Side-chain swaps in a minibinder against dihydrofolate reductase

The binder covers a surface of dihydrofolate reductase where loops and short stretches of helix form a nonpolar patch of leucine, proline and phenylalanine. Charged side chains and exposed backbone groups line its edges.

Target sequence: MLALIVAVAHNRVIGKDNTLIWHLPNDLKFFKEKTTGHVIIMGRKTFESLPFLLPNREHWVITRDKGFDAPEGVKIFHSPEAASEAARVLDAAYVIGGAQVYEAFLPYVDTMYITEVDHEFEGDAFFPEFSEEAFTIESVVDGVVDEKNTYPHRFVTYRRKASK

Starting binder sequence: SRRRELARRLAEAVLRFLRSEDPRVRRESREAIYRLLEELIEEGVDVEKAGQEFLRRLRERLRREDPELYRRFMRNLRRLKEIFRFAVMEHQ

The starting design is a helical minibinder of 92 residues. Its second helix lies along the target loop from Leu50 to Pro55, while its fourth helix meets the same loop and extends across target Thr19, Leu20, Leu28 and Lys32. All structures and binding outcomes here come from computational prediction, and none has been measured in an experiment. Each trial alters the best design so far, called the current lead, and is compared with it.

Trial 1. Binder Arg85, which rests against target His23 from the fourth helix, is changed to Asn. The variant is a poorer predicted binder, and Arg85 stays. Asn still touches His23, so the contacts do not explain the decline, although the length or charge of arginine may matter.

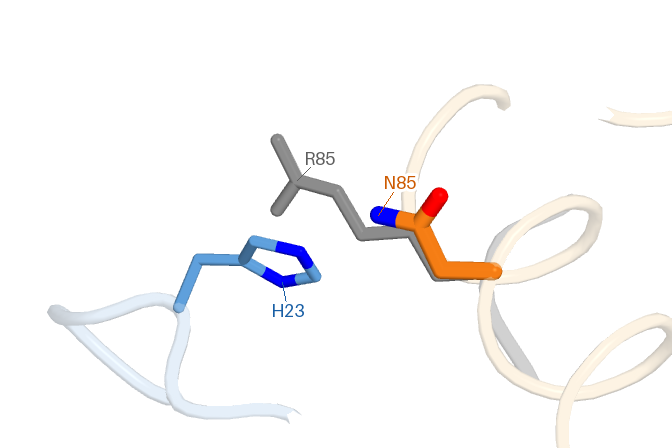
Arg85 to Asn beside target His23, with the old side chain in gray, the new one in orange and target residues in blue. Each close-up shows one of several predicted models, with close polar atoms joined by dashes; the discussion ignores those that don't recur across predictions.

Trial 2. The swap is Glu82 to Gln, at a fourth-helix position that only grazes target Leu20 and Ser49. This gives a better predicted binder, which becomes the current lead. Gln82 lightly touches Thr19 and Pro51 as well. Binder Arg79 shifts from target Ser49 and Leu50 to Thr19 and the Asp17 backbone, and binder Arg27 gains contact with target Phe47. Removing a negative charge near nonpolar residues may ease burial and let the neighboring arginine settle differently.

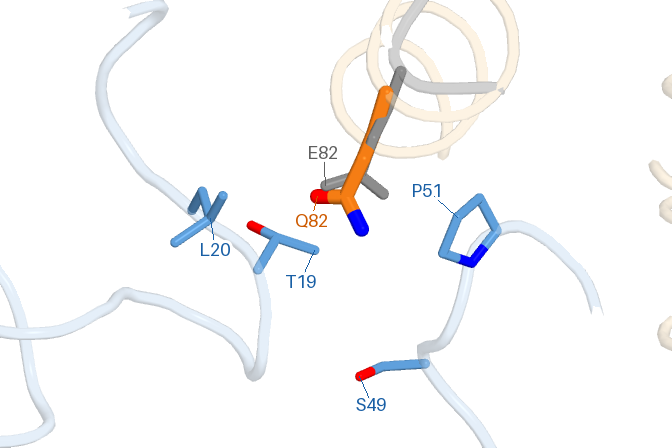
Glu82 to Gln, with target Thr19, Leu20, Ser49 and Pro51.

Trial 3. Binder Glu90 is changed to Lys. Near the end of the fourth helix, the glutamate forms a salt bridge with target Arg57 and lies against Lys32, Phe52 and Pro55. The result is a far poorer predicted binder and is discarded. It cannot be placed reliably on the target, plausibly because a positive side chain is repelled by Arg57 and Lys32.

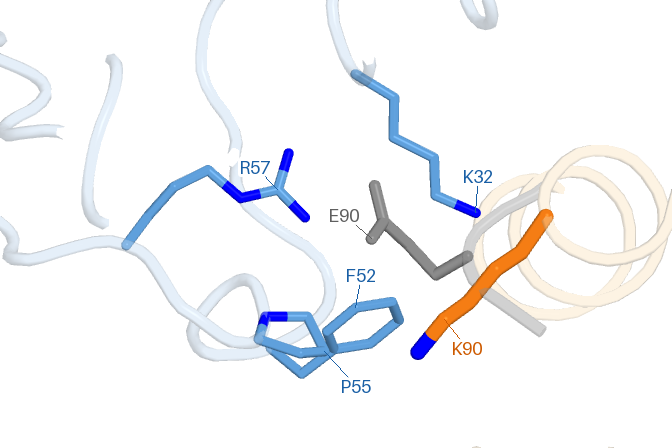
Glu90 to Lys, with target Lys32, Phe52, Pro55 and Arg57.

Trial 4. Arg27 to Gln and Met89 to Leu are made together. In the second helix, Arg27 contacts target Phe47 and Pro71; in the fourth, Met89 contacts target Leu28 and Lys29 and hydrogen bonds through its backbone to Lys32. The pair makes a poorer predicted binder, and neither swap is kept. Leu89 preserves those contacts, whereas Gln27 only brushes target Leu53. Binder Arg30 also loses contacts with target Glu48, Leu50 and Pro51, as binder Arg79 moves toward that segment. The losses suggest a loosened second helix, but the effects of the swaps cannot be separated.

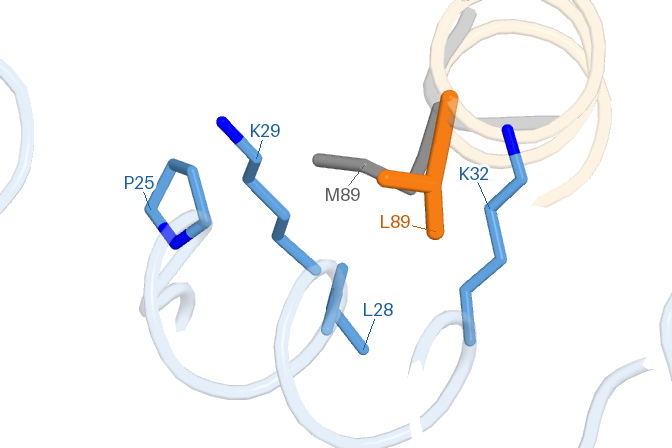
Met89 to Leu, with target Pro25, Leu28, Lys29 and Lys32.

Trial 5. Glu31 to Asp is paired with Arg79 to Thr. Glu31, in the second helix, lies against target Phe52 and Leu53 and hydrogen bonds to the Leu53 backbone. Arg79, in the fourth, bonds to the backbone of target Asp17 and touches Thr19. A poorer predicted binder results, so the current lead stands. Asp31 keeps the hydrogen bond without the packing, and Thr79 scarcely reaches Thr19. Shortening either side chain could be responsible.

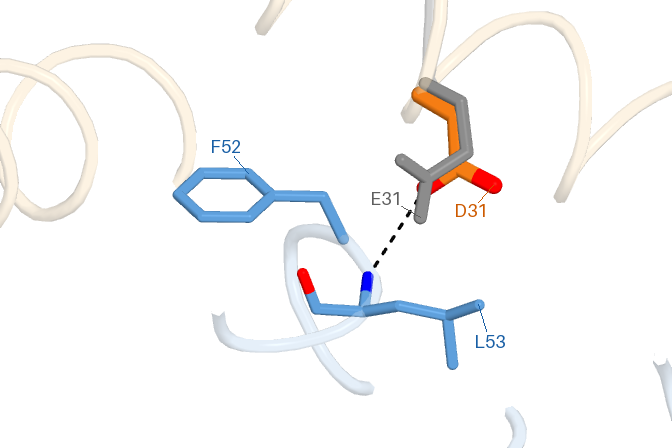
Glu31 to Asp, with target Phe52 and Leu53.

Trial 6. Two charges on the second helix are reversed, Arg24 to Glu and Glu31 to Arg. Arg24 forms a salt bridge with target Asp69, and Glu31 meets target Phe52 and Leu53. This variant is a far poorer predicted binder and is dropped. Glu24 has no lasting partner, Arg31 skims target Pro51 and Pro71, and binder Arg27, Tyr34 and Ile83 each lose some packing. Repulsion from Asp69, a poor fit of the long arginine, or both may disturb the helix's placement.

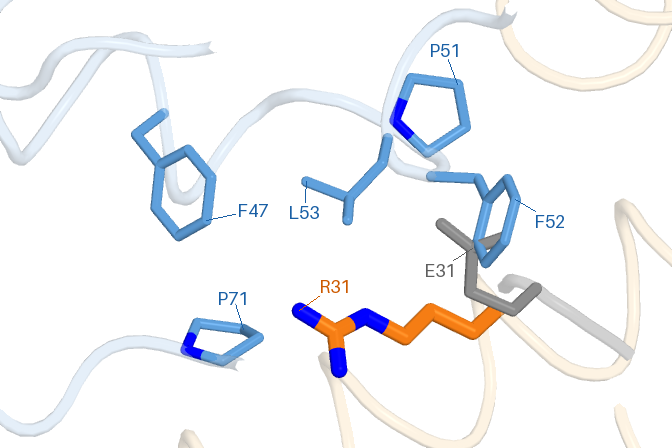
Glu31 to Arg, with target Phe47, Pro51, Phe52, Leu53 and Pro71.

Trial 7. The swap Tyr34 to His replaces a second-helix ring that sits against target Phe52 and Pro55. It yields a far better predicted binder and is carried forward. His34 retains the Phe52 contact and gives up Pro55. No added contact accounts for the gain; the smaller, more polar ring may simply fit this edge of the patch more easily.

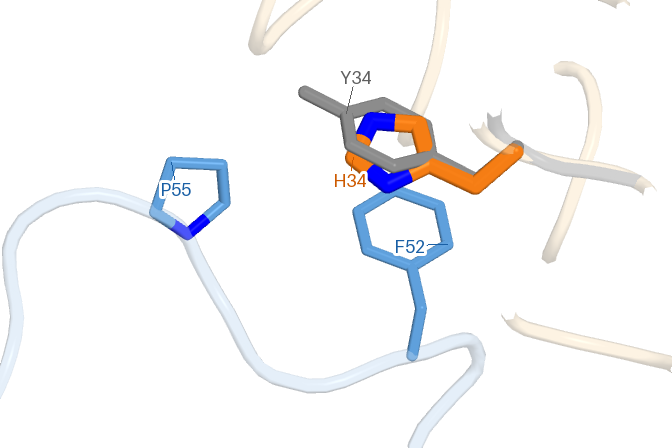
Tyr34 to His, with target Phe52 and Pro55.

Trial 8. Binder Arg78, which forms a salt bridge from the fourth helix to target Asp17, is changed to Gln. Predicted binding is about the same, and the current lead keeps Arg78. Gln makes only a glancing contact with target Thr19, and binder Arg79 loses its hydrogen bond to the Asp17 backbone. These links appear dispensable here, perhaps because water competes for them.

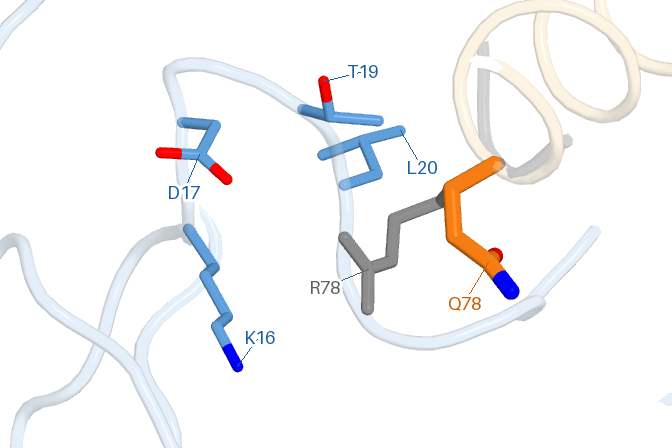
Arg78 to Gln, with target Lys16, Asp17, Thr19 and Leu20.

Trial 9. Glu90 to Leu places a nonpolar side chain where the binder pairs with target Arg57 and touches Lys32, Phe52 and Pro55. The design is a poorer predicted binder, so Glu90 remains. Leu90 rests on target Leu28 and Lys32 without the salt bridge, and binder Arg30 and Arg78 lose polar contacts, although some others form. Together with the larger penalty for Lys, this suggests that the site prefers a negative charge to a neutral group and tolerates a positive one least.

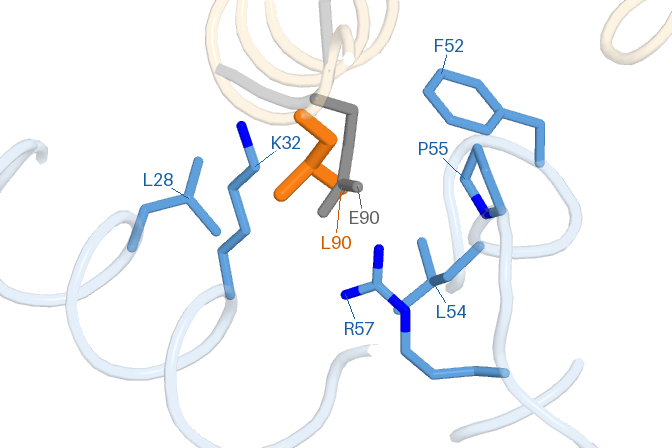
Glu90 to Leu, with target Leu28, Lys32, Phe52, Leu54, Pro55 and Arg57.

Trial 10. Binder Glu31 is changed to Val, replacing the side chain that touches target Phe52 and bonds to the Leu53 backbone. The outcome is a far poorer predicted binder, which is set aside. Val31 makes no persistent contact with the target. The lost contacts need not be the cause, since valine branches close to the backbone and may suit this helix poorly.

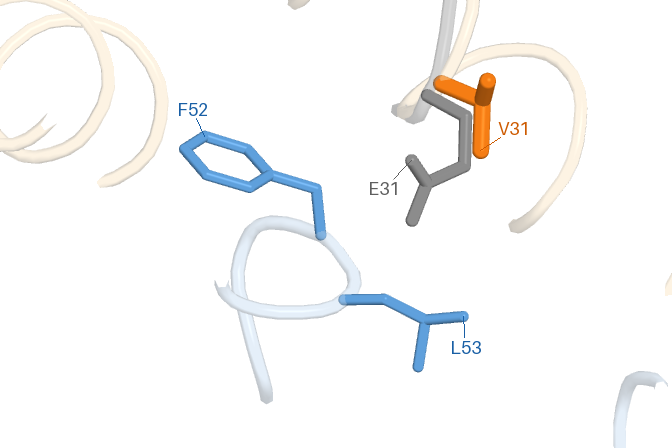
Glu31 to Val, with target Phe52 and Leu53.

Trial 11. In the binder's third helix, Glu48 to Ile replaces the salt-bridge partner of target Lys148. The variant is a comparable predicted binder and is not adopted. Ile48 has no regular contact with the target, which suggests that this outlying salt bridge contributes little.

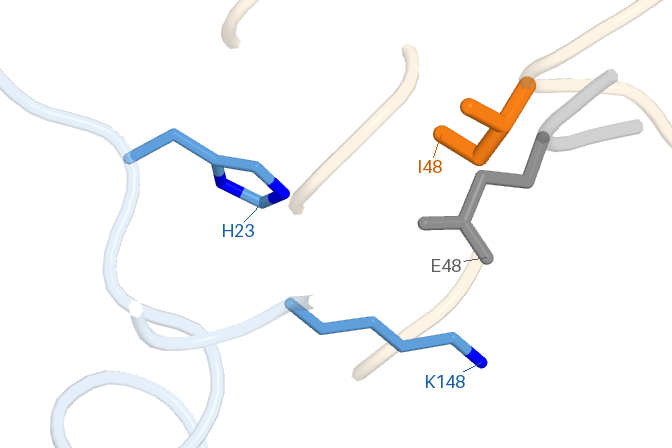
Binder Glu48 to Ile, with target His23 and Lys148.

Trial 12. Arg79 to Glu reverses the charge of the binder residue that touches target Thr19 and bonds to the Asp17 backbone. It produces a far poorer predicted binder, and Arg79 is retained. Glu79 finds no stable partner. Because the hydrogen bond disappears without clear cost in trial 8, the likelier cause is the negative charge placed near target Asp17 and Glu48.

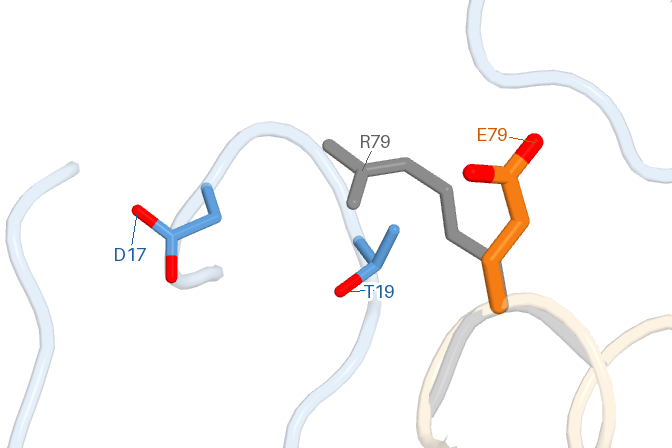
Arg79 to Glu, with target Asp17 and Thr19.

Trial 13. Ile83 to Phe and Arg85 to Ser are combined in the fourth helix. Ile83 sits on target Pro51 and Phe52, while Arg85 touches and hydrogen bonds to target His23. Together they give a poorer predicted binder, and both are dropped. Phe83 keeps only Pro51, and Ser85 just brushes target His23 and Leu28. Binder Arg30 and Gln82 lose hydrogen bonds to the backbones of target Pro51 and Leu20, respectively. The ring may be too bulky or the serine too short, and this trial cannot tell which.

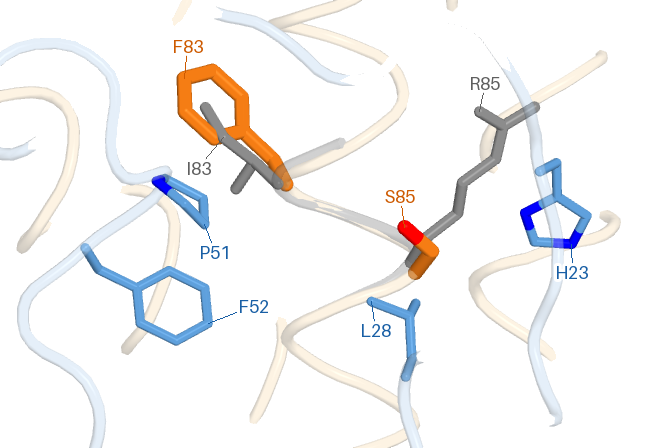
Ile83 to Phe and Arg85 to Ser, with target His23, Leu28, Pro51 and Phe52.

Trial 14. Binder Arg27, which leans on target Pro71, is changed to Lys. The result is a far poorer predicted binder, leaving the current lead in place. Lys27 still touches Pro71, while binder Glu31 loses its packing against target Leu53. So small a change in contacts does not explain the size of the decline, but positive charge alone seems insufficient, and arginine's broad, flat end group may matter.

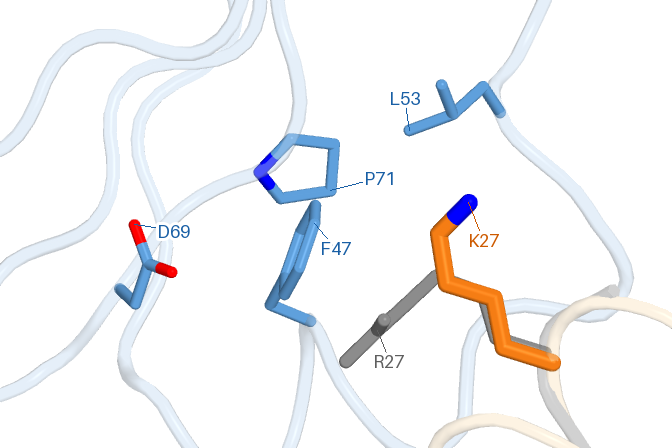
Arg27 to Lys, with target Phe47, Leu53, Asp69 and Pro71.

Trial 15. Ile83 to Ala shortens the binder side chain that covers target Pro51 and Phe52. This is a poorer predicted binder, and Ile83 stays. Ala83 hardly reaches either residue, and the hydrogen bonds from binder Arg30 to target Pro51 and from binder Gln82 to target Leu20 are again lost. Isoleucine probably fills this space in a way that supports its neighbors, a reading also consistent with the Phe variant.

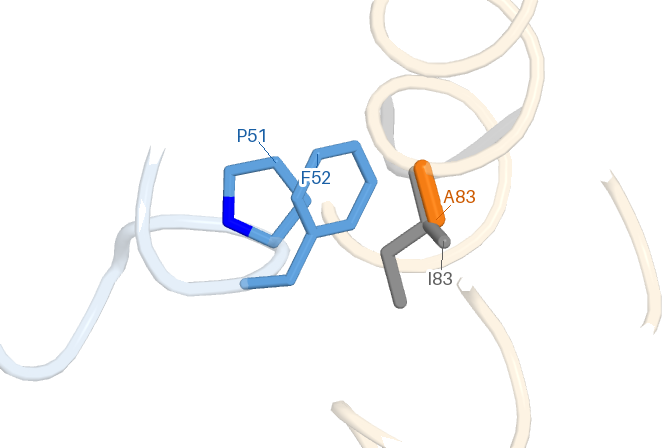
Ile83 to Ala, with target Pro51 and Phe52.

Trial 16. Binder Glu31, which meets target Phe52 and Leu53, is changed to Ala. Predicted binding is essentially unchanged, and the current lead keeps Glu31. Like valine, alanine makes no sustained contact with the target, so the glutamate's contacts appear unnecessary. Alanine favors helices, which supports the inference that the valine penalty arises from its branched shape.

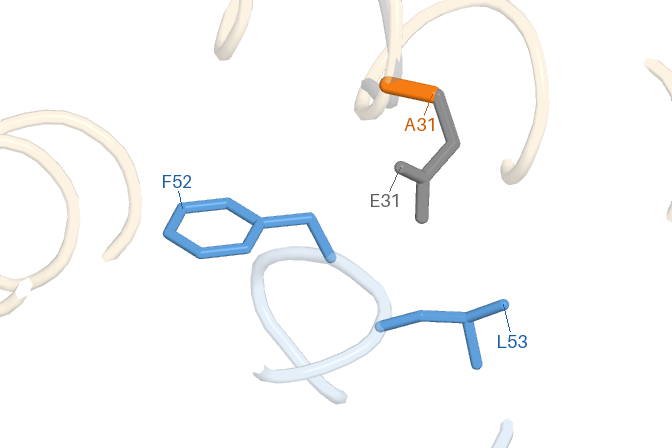
Glu31 to Ala, with target Phe52 and Leu53.

Trial 17. Arg30 to Asn accompanies Phe86 to Glu. From the second helix, Arg30 hydrogen bonds to the backbone of target Glu48, Leu50 and Pro51. From the fourth, Phe86 sits among target Leu20, Leu28, Pro51, Phe52 and Leu54. The variant is a far poorer predicted binder and is discarded. No dependable bound arrangement emerges. Burying a charge in the nonpolar patch is probably costly, and Asn may be too short to reach the loop, but neither effect is isolated.

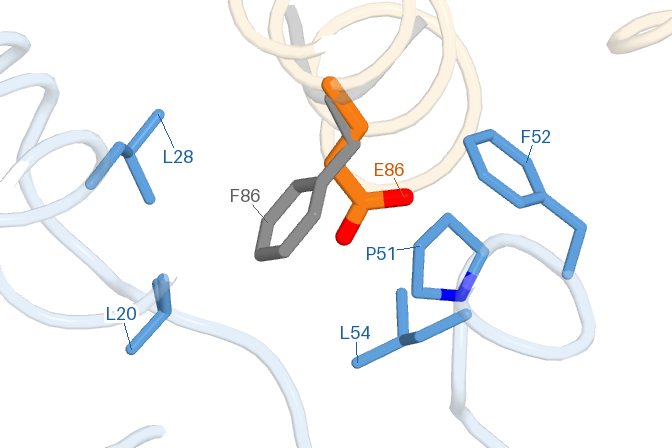
Phe86 to Glu, with the variant overlaid on the earlier design's pose among target Leu20, Leu28, Pro51, Phe52 and Leu54.

Trial 18. Arg30 to Lys is made with Met89 to Ile. Arg30 bonds to the backbone of target Glu48, Leu50 and Pro51, and Met89 lies against target Pro25, Leu28 and Lys29. The combination is a better predicted binder and becomes the current lead. Lys30 keeps the bonds to Glu48 and Leu50 and still rests on Pro51. Ile89 contacts Leu28 and Lys32, preserving the hydrogen bond from its own backbone to Lys32. Lysine appears to be an adequate donor, and isoleucine may fit more compactly, but the gain cannot be assigned to either alone.

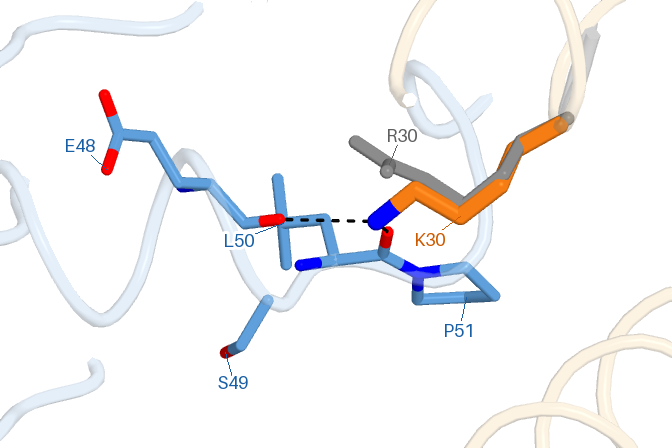
Arg30 to Lys, with target Glu48, Ser49, Leu50 and Pro51.

The best design overall carries Glu82 to Gln, Tyr34 to His, Arg30 to Lys and Met89 to Ile. It is a far better predicted binder than the starting design, and its interface is modelled with confidence.

Final binder sequence: SRRRELARRLAEAVLRFLRSEDPRVRRESKEAIHRLLEELIEEGVDVEKAGQEFLRRLRERLRREDPELYRRFMRNLRRLKQIFRFAVIEHQ

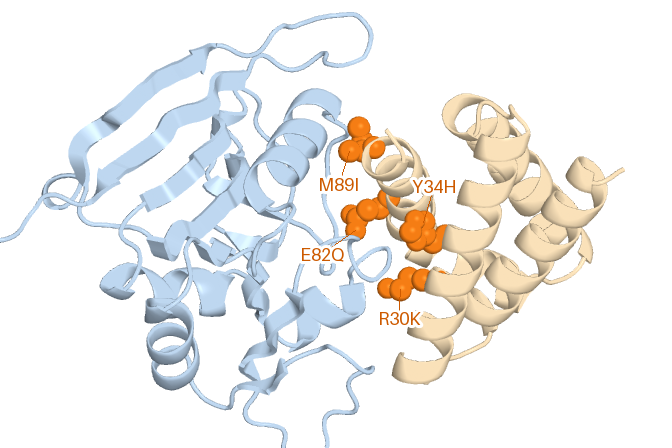
The whole final complex, with the target in pale blue, the binder in pale orange and the side chains that differ from the start as orange spheres.

The predictions favor a nonpolar center on the binder's fourth helix. Phe86 occupies the patch formed by target Leu20, Leu28, Pro51, Phe52 and Leu54, flanked by binder Ile83, Ala87 and Ile89. Position 83 does best with a medium-sized nonpolar side chain, while the evidence for 86 and 89 comes only from contacts and paired swaps. Beside this center, neutral Gln is preferred to Glu at 82, and His is strongly preferred to Tyr at 34.

Around the edge, the predictions favor an acid at binder position 90 facing target Arg57, and arginine at 27 near target Pro71, at 79 near Asp17 and at 85 beside His23. A long, positive hydrogen-bond donor at 30 appears to suit the target's loop backbone. The salt bridges from binder positions 48 and 78 seem individually optional, and position 31 accepts Glu or Ala. The changes to avoid are charge reversal at 79 or 90, Lys at 27, Val at 31, Ala at 83 and, probably, any charge at 86.